Q: An arginine juts from a loop of PrtN, a pyocin activator protein from Acinetobacter, and a nanobody sits against it. Here are the two chains, each numbered sequentially rather than by an antibody scheme.

Target: MLTDLTTSDYLFLKYRSVHIKLEDVVKEYYPNLNKENMLTRARQQRFPFTCFRIDESQKGAFFVNLHELAEVIDDIYRIQYSIFQNKVQKAIKAS

Starting nanobody: QVQLAESGGGLVQPGGSLRLSCSASGGTVIIHKMGWYRQAPGKQRELVASIINNTLRTTNYADSVKGRFTISRDNVEKRVYLEMNNLKPEDTAVYYCNAVSFLDEYWGQGTQVTVSS

In silico complex, binder last:
């Protein structure tokens, strides 16, 4: 039951949208990044995910796709898990 | 600490081609996006091309280079390439490699590209 929730499921429960406002992502993961610098990084595509506007105006909010954000988060976990498994295998072989 | 090394810049005639290479080394973080930016004298640094390490391998290009430049990534060696074709004098700039992890970003030292007769 608890293992049935994906990262995308968790993100949807948290943000309640498939397109998440960049401001909300930044508030959680980049707390020291001010709004001006956030917008500059978004316009220059300097986040690990695609930043896009639904509204054509330069004042429109930037959004992040929930599934693309989930892939970034999962990649972090996957690499850390691989490092952990290698450490466990080395400890077993040394015993 | 992730370190980026660019290569492939130089002097080329209009209509010519260059291939830029950037390799990432060091650090234990995952690089989720790599890209090329350029800065001409007196101008702001601008995006040229980027590629995200996601299932779709999402790419983004500046309008001024679409159809002429191609970004690609070598997954095995943590390396990104920029193939630049049909070069114009307006492409003259210092080209910087950029790498983005989840929390941080990294910049190379830059490589000069000069397009001149």
């Amino acid at each position: 039951m608890l293992t049935d929730l994906t990262t995308s499921d968790y993100l949807f429960l948290k943000y309640r949208s498939v397109h998440i406002k960049l401001e909300d992502v930044v508030k959680e993961y980049y707390p020291n990044l001010n709004k001006e610098n956030m917008l500059t990084r978004a316009r220059q595509q300097r986040f690990p995910f695609t930043c896009f506007r639904i509204d054509e105006s330069q004042k429109g909010a930037f959004f992040v796709n929930l599934h693309e954000l989930a892939e970034v988060i999962d990649d972090i976990y996957r690499i850390q898990y691989s490092i952990f498994q290698n450490k466990v295998q080395k400890a077993i072989k040394a015993s | 600490q992730v370190q980026l090394a660019e290569s492939g810049g130089g002097l080329v005639q209009p209509g010519g081609s260059l291939r830029l290479s950037c390799s990432a080394s060091g650090g234990t973080v995952i690089i989720h996006k790599m890209g090329w930016y350029r800065q001409a004298p007196g101008k702001q640094r601008e995006l040229v091309a980027s590629i995200i390490n996601n299932t779709l391998r999402t790419t983004n290009y500046a309008d001024s280079v679409k159809g002429r430049f191609t970004i690609s990534r070598d997954n095995v060696e943590k390396r990104v390439y920029l193939e630049m074709n049909n070069l114009k004098p307006e492409d003259t700039a210092v080209y910087y490699c950029n790498a983005v992890s989840f929390l941080d970003e990294y910049w190379g030292q830059g490589t000069q590209v000069t397009v001149s007769s």

How do they meet?

A: That arginine is the target's R46. It forms a salt bridge with binder E105 and lies against binder Y37, V100 and W107. Binder K33 and Y37 hydrogen-bond to the nearby target backbone, while binder I30, H32 and F102 rest on a target helix spanning V72 to I79. All structures and outcomes here come from a prediction model, and real binding may differ. Each candidate is compared with the baseline, the best design so far.

Q: What comes of I30M in CDR1 with S101N in CDR3?

A: The candidate ranks about the same. Methionine covers the target's D75 and I79 just as isoleucine does, and N101, like the serine, only grazes target P48. Binder H32 gains a hydrogen bond to target D75, but the baseline stays.

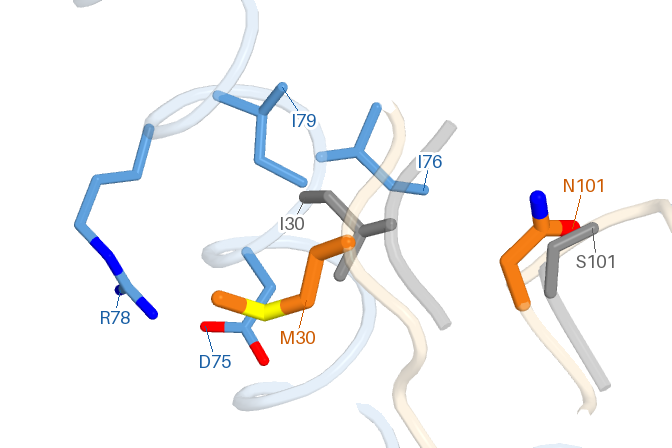
The I30M and S101N candidate near target D75 and I79, with old side chains gray, new ones orange and target residues blue. Only one of the repeated predictions is pictured each time, with dashes for its possible hydrogen bonds; a bond that most other predictions lack is treated as absent in the text.

Q: And E105W, in CDR3?

A: It is predicted to impair binding. Tryptophan cannot replace glutamate's charge pairing with target R46, a plausible cause. The candidate has no reliable placement on the target, so its new contacts are unknown.

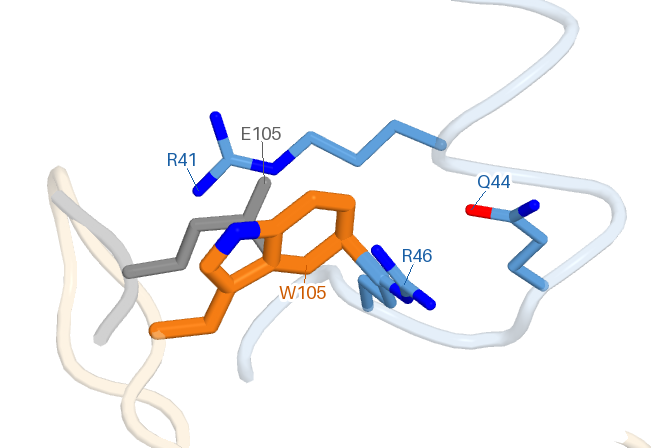
E105W beside target R41, Q44 and R46.

Q: How about V100L and L103R, both in CDR3?

A: Predicted binding is essentially unchanged. Leucine keeps valine's contacts with target R46 and F47 but loses P48. Arginine hydrogen-bonds to the backbone of target Y29, which L103 merely brushes. Gains and losses may cancel, and neither swap is kept.

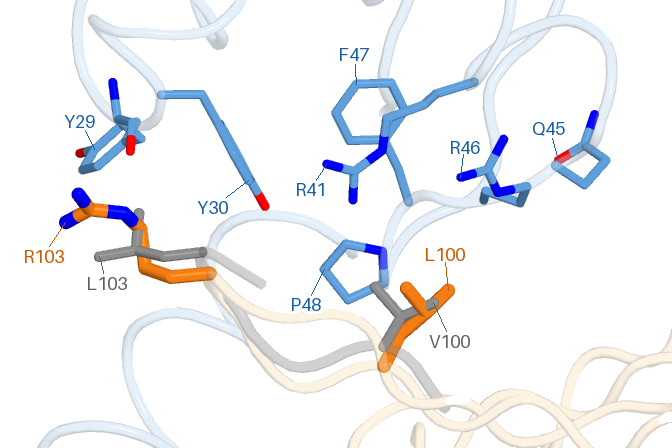
V100L and L103R with target Y29, Y30, R46, F47 and P48.

Q: What about V100Y with E105D?

A: This pair ranks far worse, and its position on the target is uncertain. Tyrosine may be too bulky for valine's place against target R46, F47 and P48, while aspartate keeps the charge but shortens the reach. Either or both could be responsible.

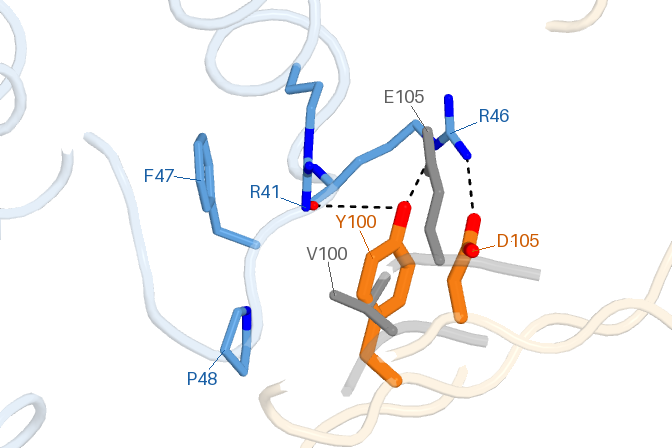
V100Y and E105D near target R41, R46, F47 and P48.

Q: What happens with K33L in CDR1 and T58N in CDR2?

A: The ranking holds level. Leucine's side chain cannot make lysine's hydrogen bonds to the backbone of target Q45 and F47. However, N58 bonds to target T50 and E68, which threonine hardly reaches, and this may compensate. The baseline stands.

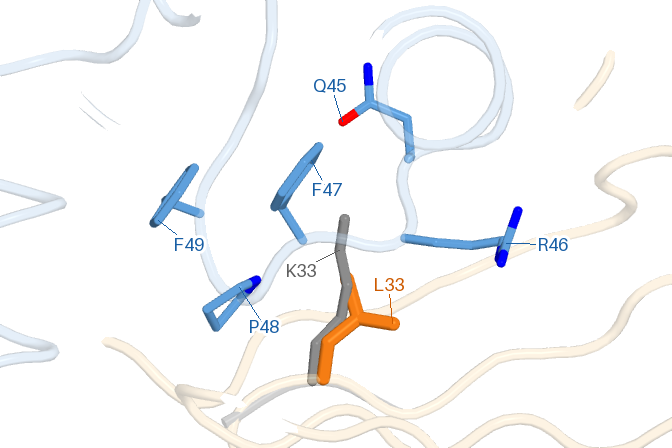
K33L beside the target loop from Q45 to F49.

Q: And S50D in CDR2 with F102Y in CDR3?

A: Together they are predicted to diminish binding sharply. Binder S50 only skims target Q45, whereas F102 nestles among target Y29, V72 and I76. Burying a new charge or a hydroxyl could be costly, but no dependable bound arrangement emerges to show which matters.

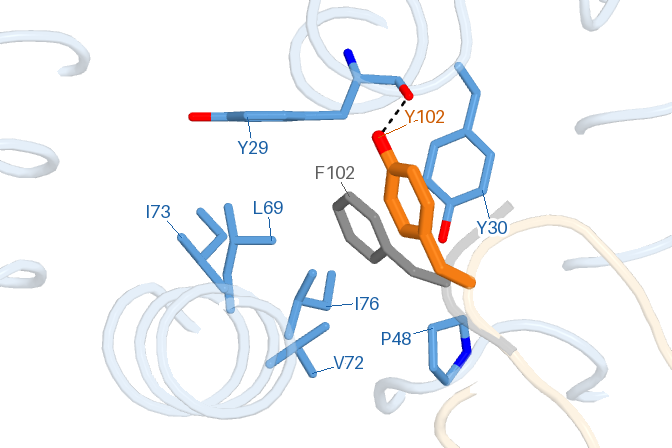
F102Y among target Y29, Y30, V72 and I76.

Q: What does E105Y do?

A: It ranks worse, with no trustworthy model of the contacts. Like tryptophan, tyrosine is a neutral aromatic in place of an acid, which suggests that a ring is a poor substitute for the salt bridge to target R46.

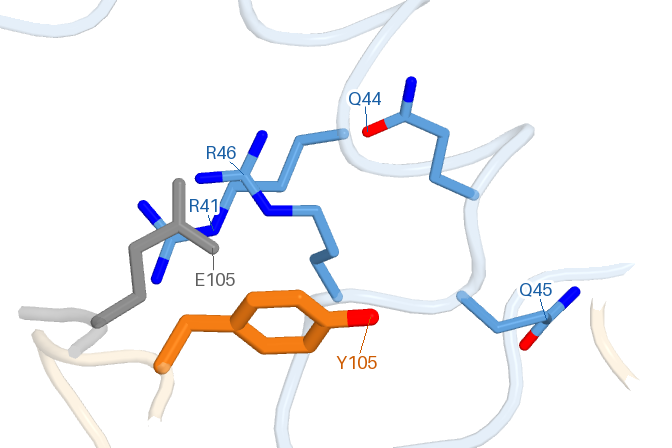
E105Y near target R41 and R46.

Q: How does N54Y in CDR2 fare with L103Y?

A: There is little change in predicted binding. Position 54 trades a hydrogen bond to target E68 for packing against target D75. Y103 remains, like leucine, at the fringe of target Y29 and Y30. Neither swap carries forward.

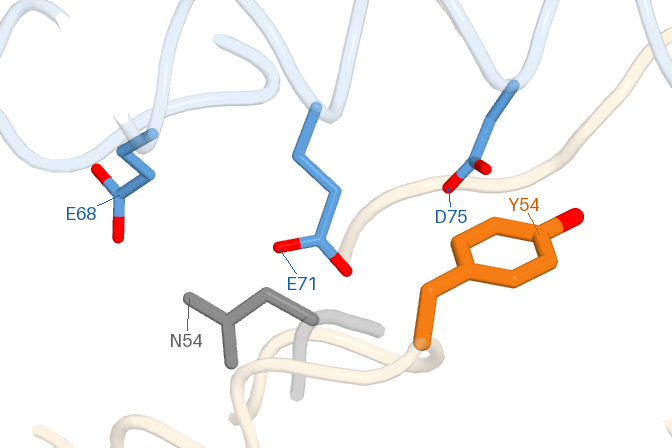
N54Y with target E68, E71 and D75.

Q: What about S50P and I52L, both in CDR2?

A: They rank on a par with the baseline and are not adopted. Proline makes no lasting contact, and leucine gives up isoleucine's packing on target F49 and most of that on T50. Binder N54 and T55 also lose hydrogen bonds to target E68 and E71, so this edge of the interface seems forgiving.

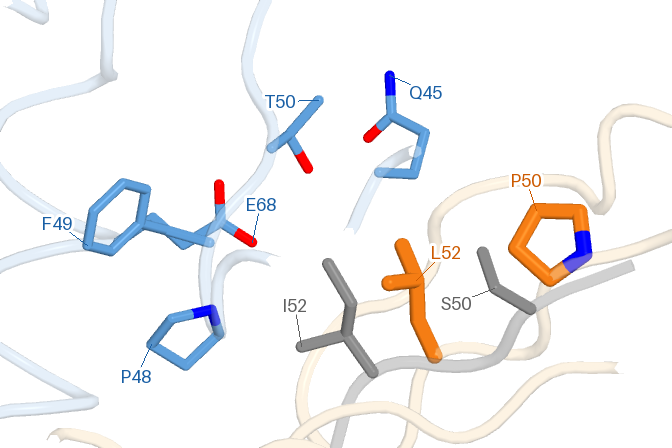
I52L and S50P near target Q45, F49, T50 and E68.

Q: And N53T in CDR2 with L103I?

A: Again the ranking hardly moves. Neither asparagine nor threonine at 53 engages the target steadily, and isoleucine touches target Y29 and Y30 as lightly as leucine does. The baseline is unchanged.

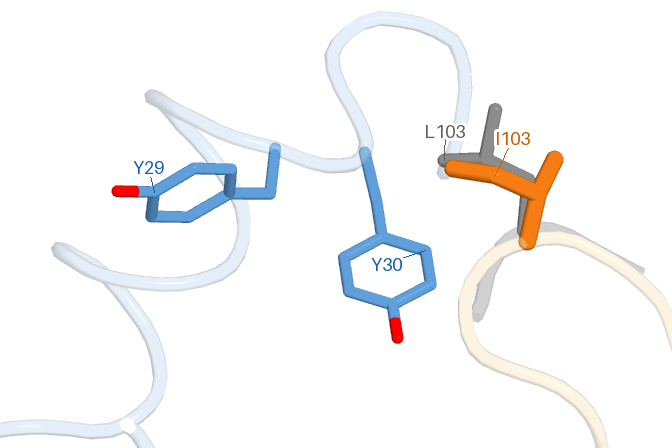
L103I beside target Y29 and Y30.

Q: What comes of V100I with L103W?

A: The pair is predicted to boost binding and becomes the baseline. Isoleucine keeps valine's contacts with target R46, F47 and P48. Tryptophan, with its broad ring and hydrogen-bond donor, goes beyond leucine's light touch: it bonds to the backbone of target Y29 and packs against Y30 and I76. Binder H32 also bonds to target D75. The new contacts point toward W103, though the swaps are not separated.

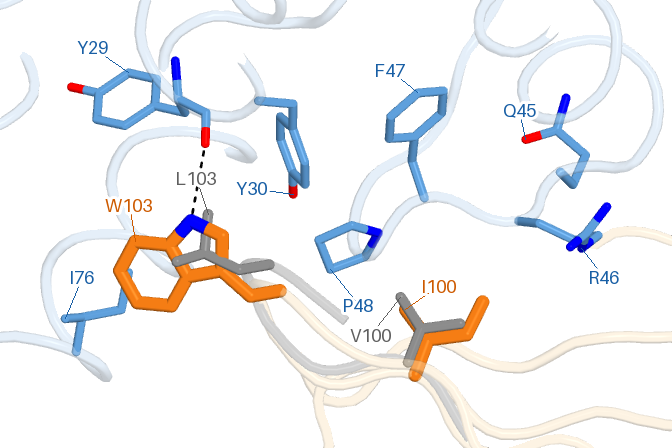
V100I and L103W with target Y29, Y30, R46, F47, P48 and I76.

Q: How about E105M?

A: It is predicted to diminish binding, so E105 stays. Methionine lies against target R41 and R46 but cannot form a salt bridge, and binder H32 loses its bond to target D75. As with the aromatics, the missing negative charge is the likely problem.

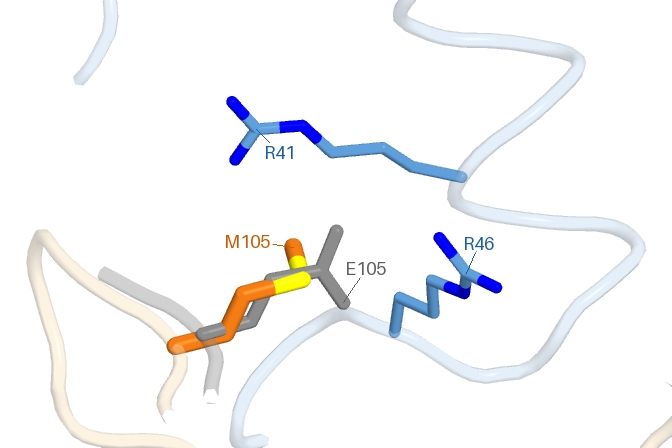
E105M beside target R41 and R46.

Q: What does K33N do?

A: It ranks better and joins the baseline. Asparagine keeps lysine's hydrogen bonds to the backbone of target Q45 and F47, though it drops the contacts with P48 and F49. Binder N54 and N60 gain packing on target E68 and Q45, respectively. A short, neutral amide may supply those backbone bonds at less cost than a long, charged side chain.

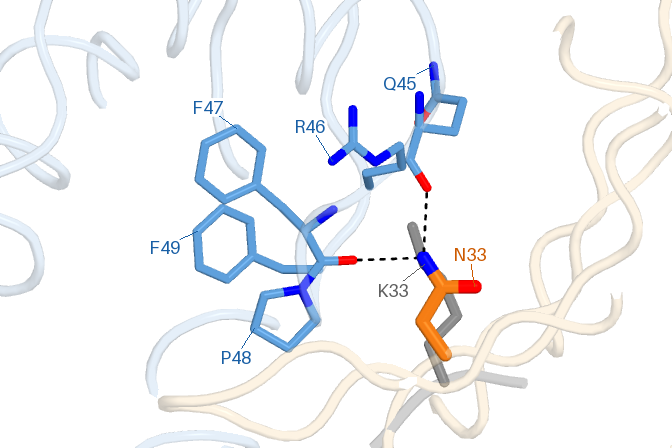
K33N against target Q45, F47, P48 and F49.

Q: And I30L with E105D?

A: These are predicted to impair binding severely and are discarded. Yet leucine still covers target D75 and I79, and aspartate still pairs with target R46. Binder H32 loses its packing on D75, but the contacts hardly explain so large a drop. Both candidates containing E105D fare badly, which casts suspicion on it without isolating it.

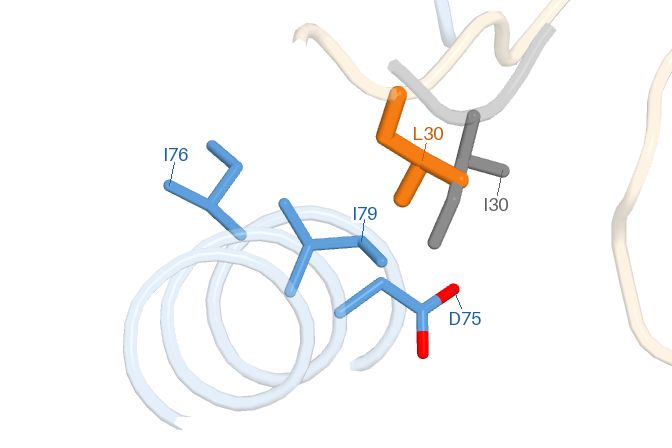
I30L near target D75, I76 and I79.

Q: What happens with I100V and F102G?

A: The combination is predicted to improve binding and is carried forward. Valine retains the contacts with target R46, F47 and P48. Glycine surrenders phenylalanine's packing on target Y29, Y30, V72 and I76, along with a backbone hydrogen bond, while binder W103 gains packing on Y30 and P48. Removing one ring may let its neighbor settle in, although the two swaps share the result.

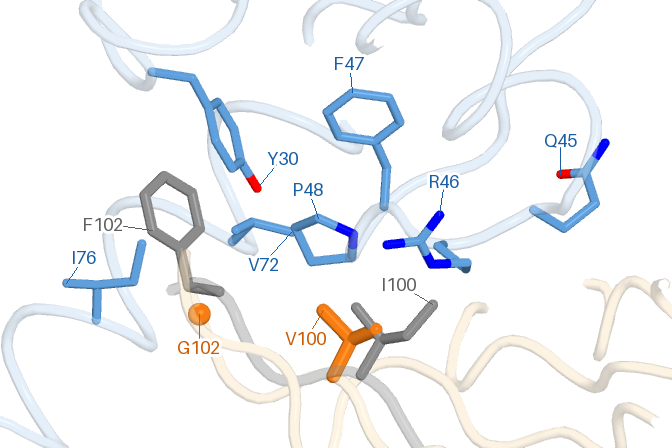
F102G and I100V with target Y30, R46, F47, P48, V72 and I76.

Q: What about I52V?

A: It ranks about the same, so I52 remains. The shorter valine only grazes target T50, where isoleucine packs, again suggesting that this contact contributes little.

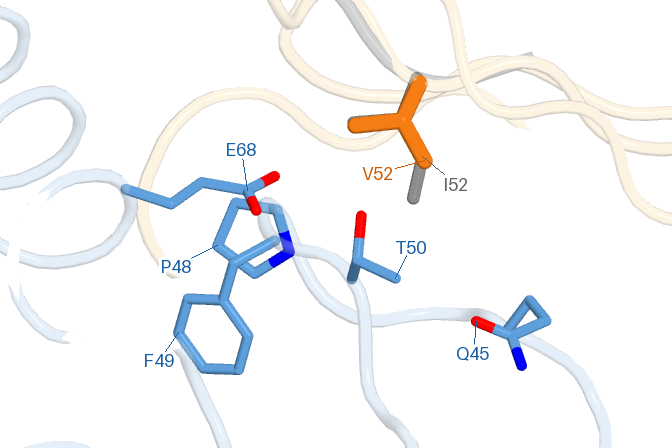
I52V near target P48, T50 and E68.

Q: Which design comes out best overall?

A: The one carrying K33N, F102G and L103W, with position 100 back at valine. It ranks far better than the start, and its interface is predicted with confidence.

Final nanobody: QVQLAESGGGLVQPGGSLRLSCSASGGTVIIHNMGWYRQAPGKQRELVASIINNTLRTTNYADSVKGRFTISRDNVEKRVYLEMNNLKPEDTAVYYCNAVSGWDEYWGQGTQVTVSS

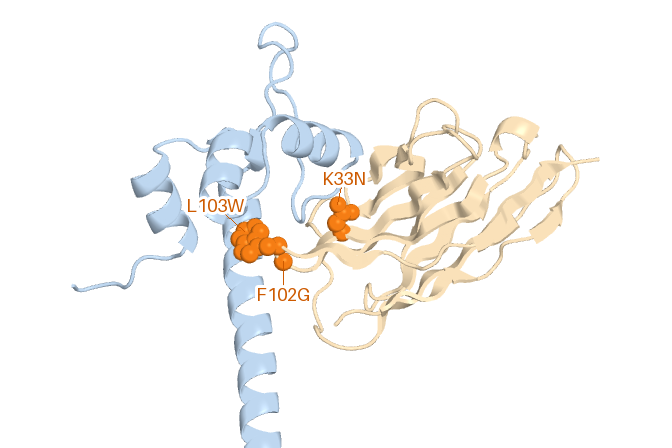
The final complex, with the target pale blue, the binder pale orange and the side chains that differ from the start as orange spheres.

Q: So what does this target want from a binder?

A: The predictions favor glutamate at binder position 105, which in the final design pairs with target R41 and R46. They favor a compact hydrophobic residue at 100, against target R46, F47 and P48, and asparagine at 33, which joins Y37 in bonding to the target's backbone along that stretch.

They also favor tryptophan at 103 with glycine beside it at 102. There, the ring spreads across a largely hydrophobic patch formed by target Y29, Y30, P48, V72, I73 and I76. Binder I30 and H32 cover the helix around target D75, and CDR2 positions 52 to 54 appear tolerant of change.

The clearest thing to avoid is a neutral aromatic or hydrophobic residue at 105. Aspartate there, V100Y, I30L, S50D and F102Y also deserve caution, though each appears only in a poorly ranked pair.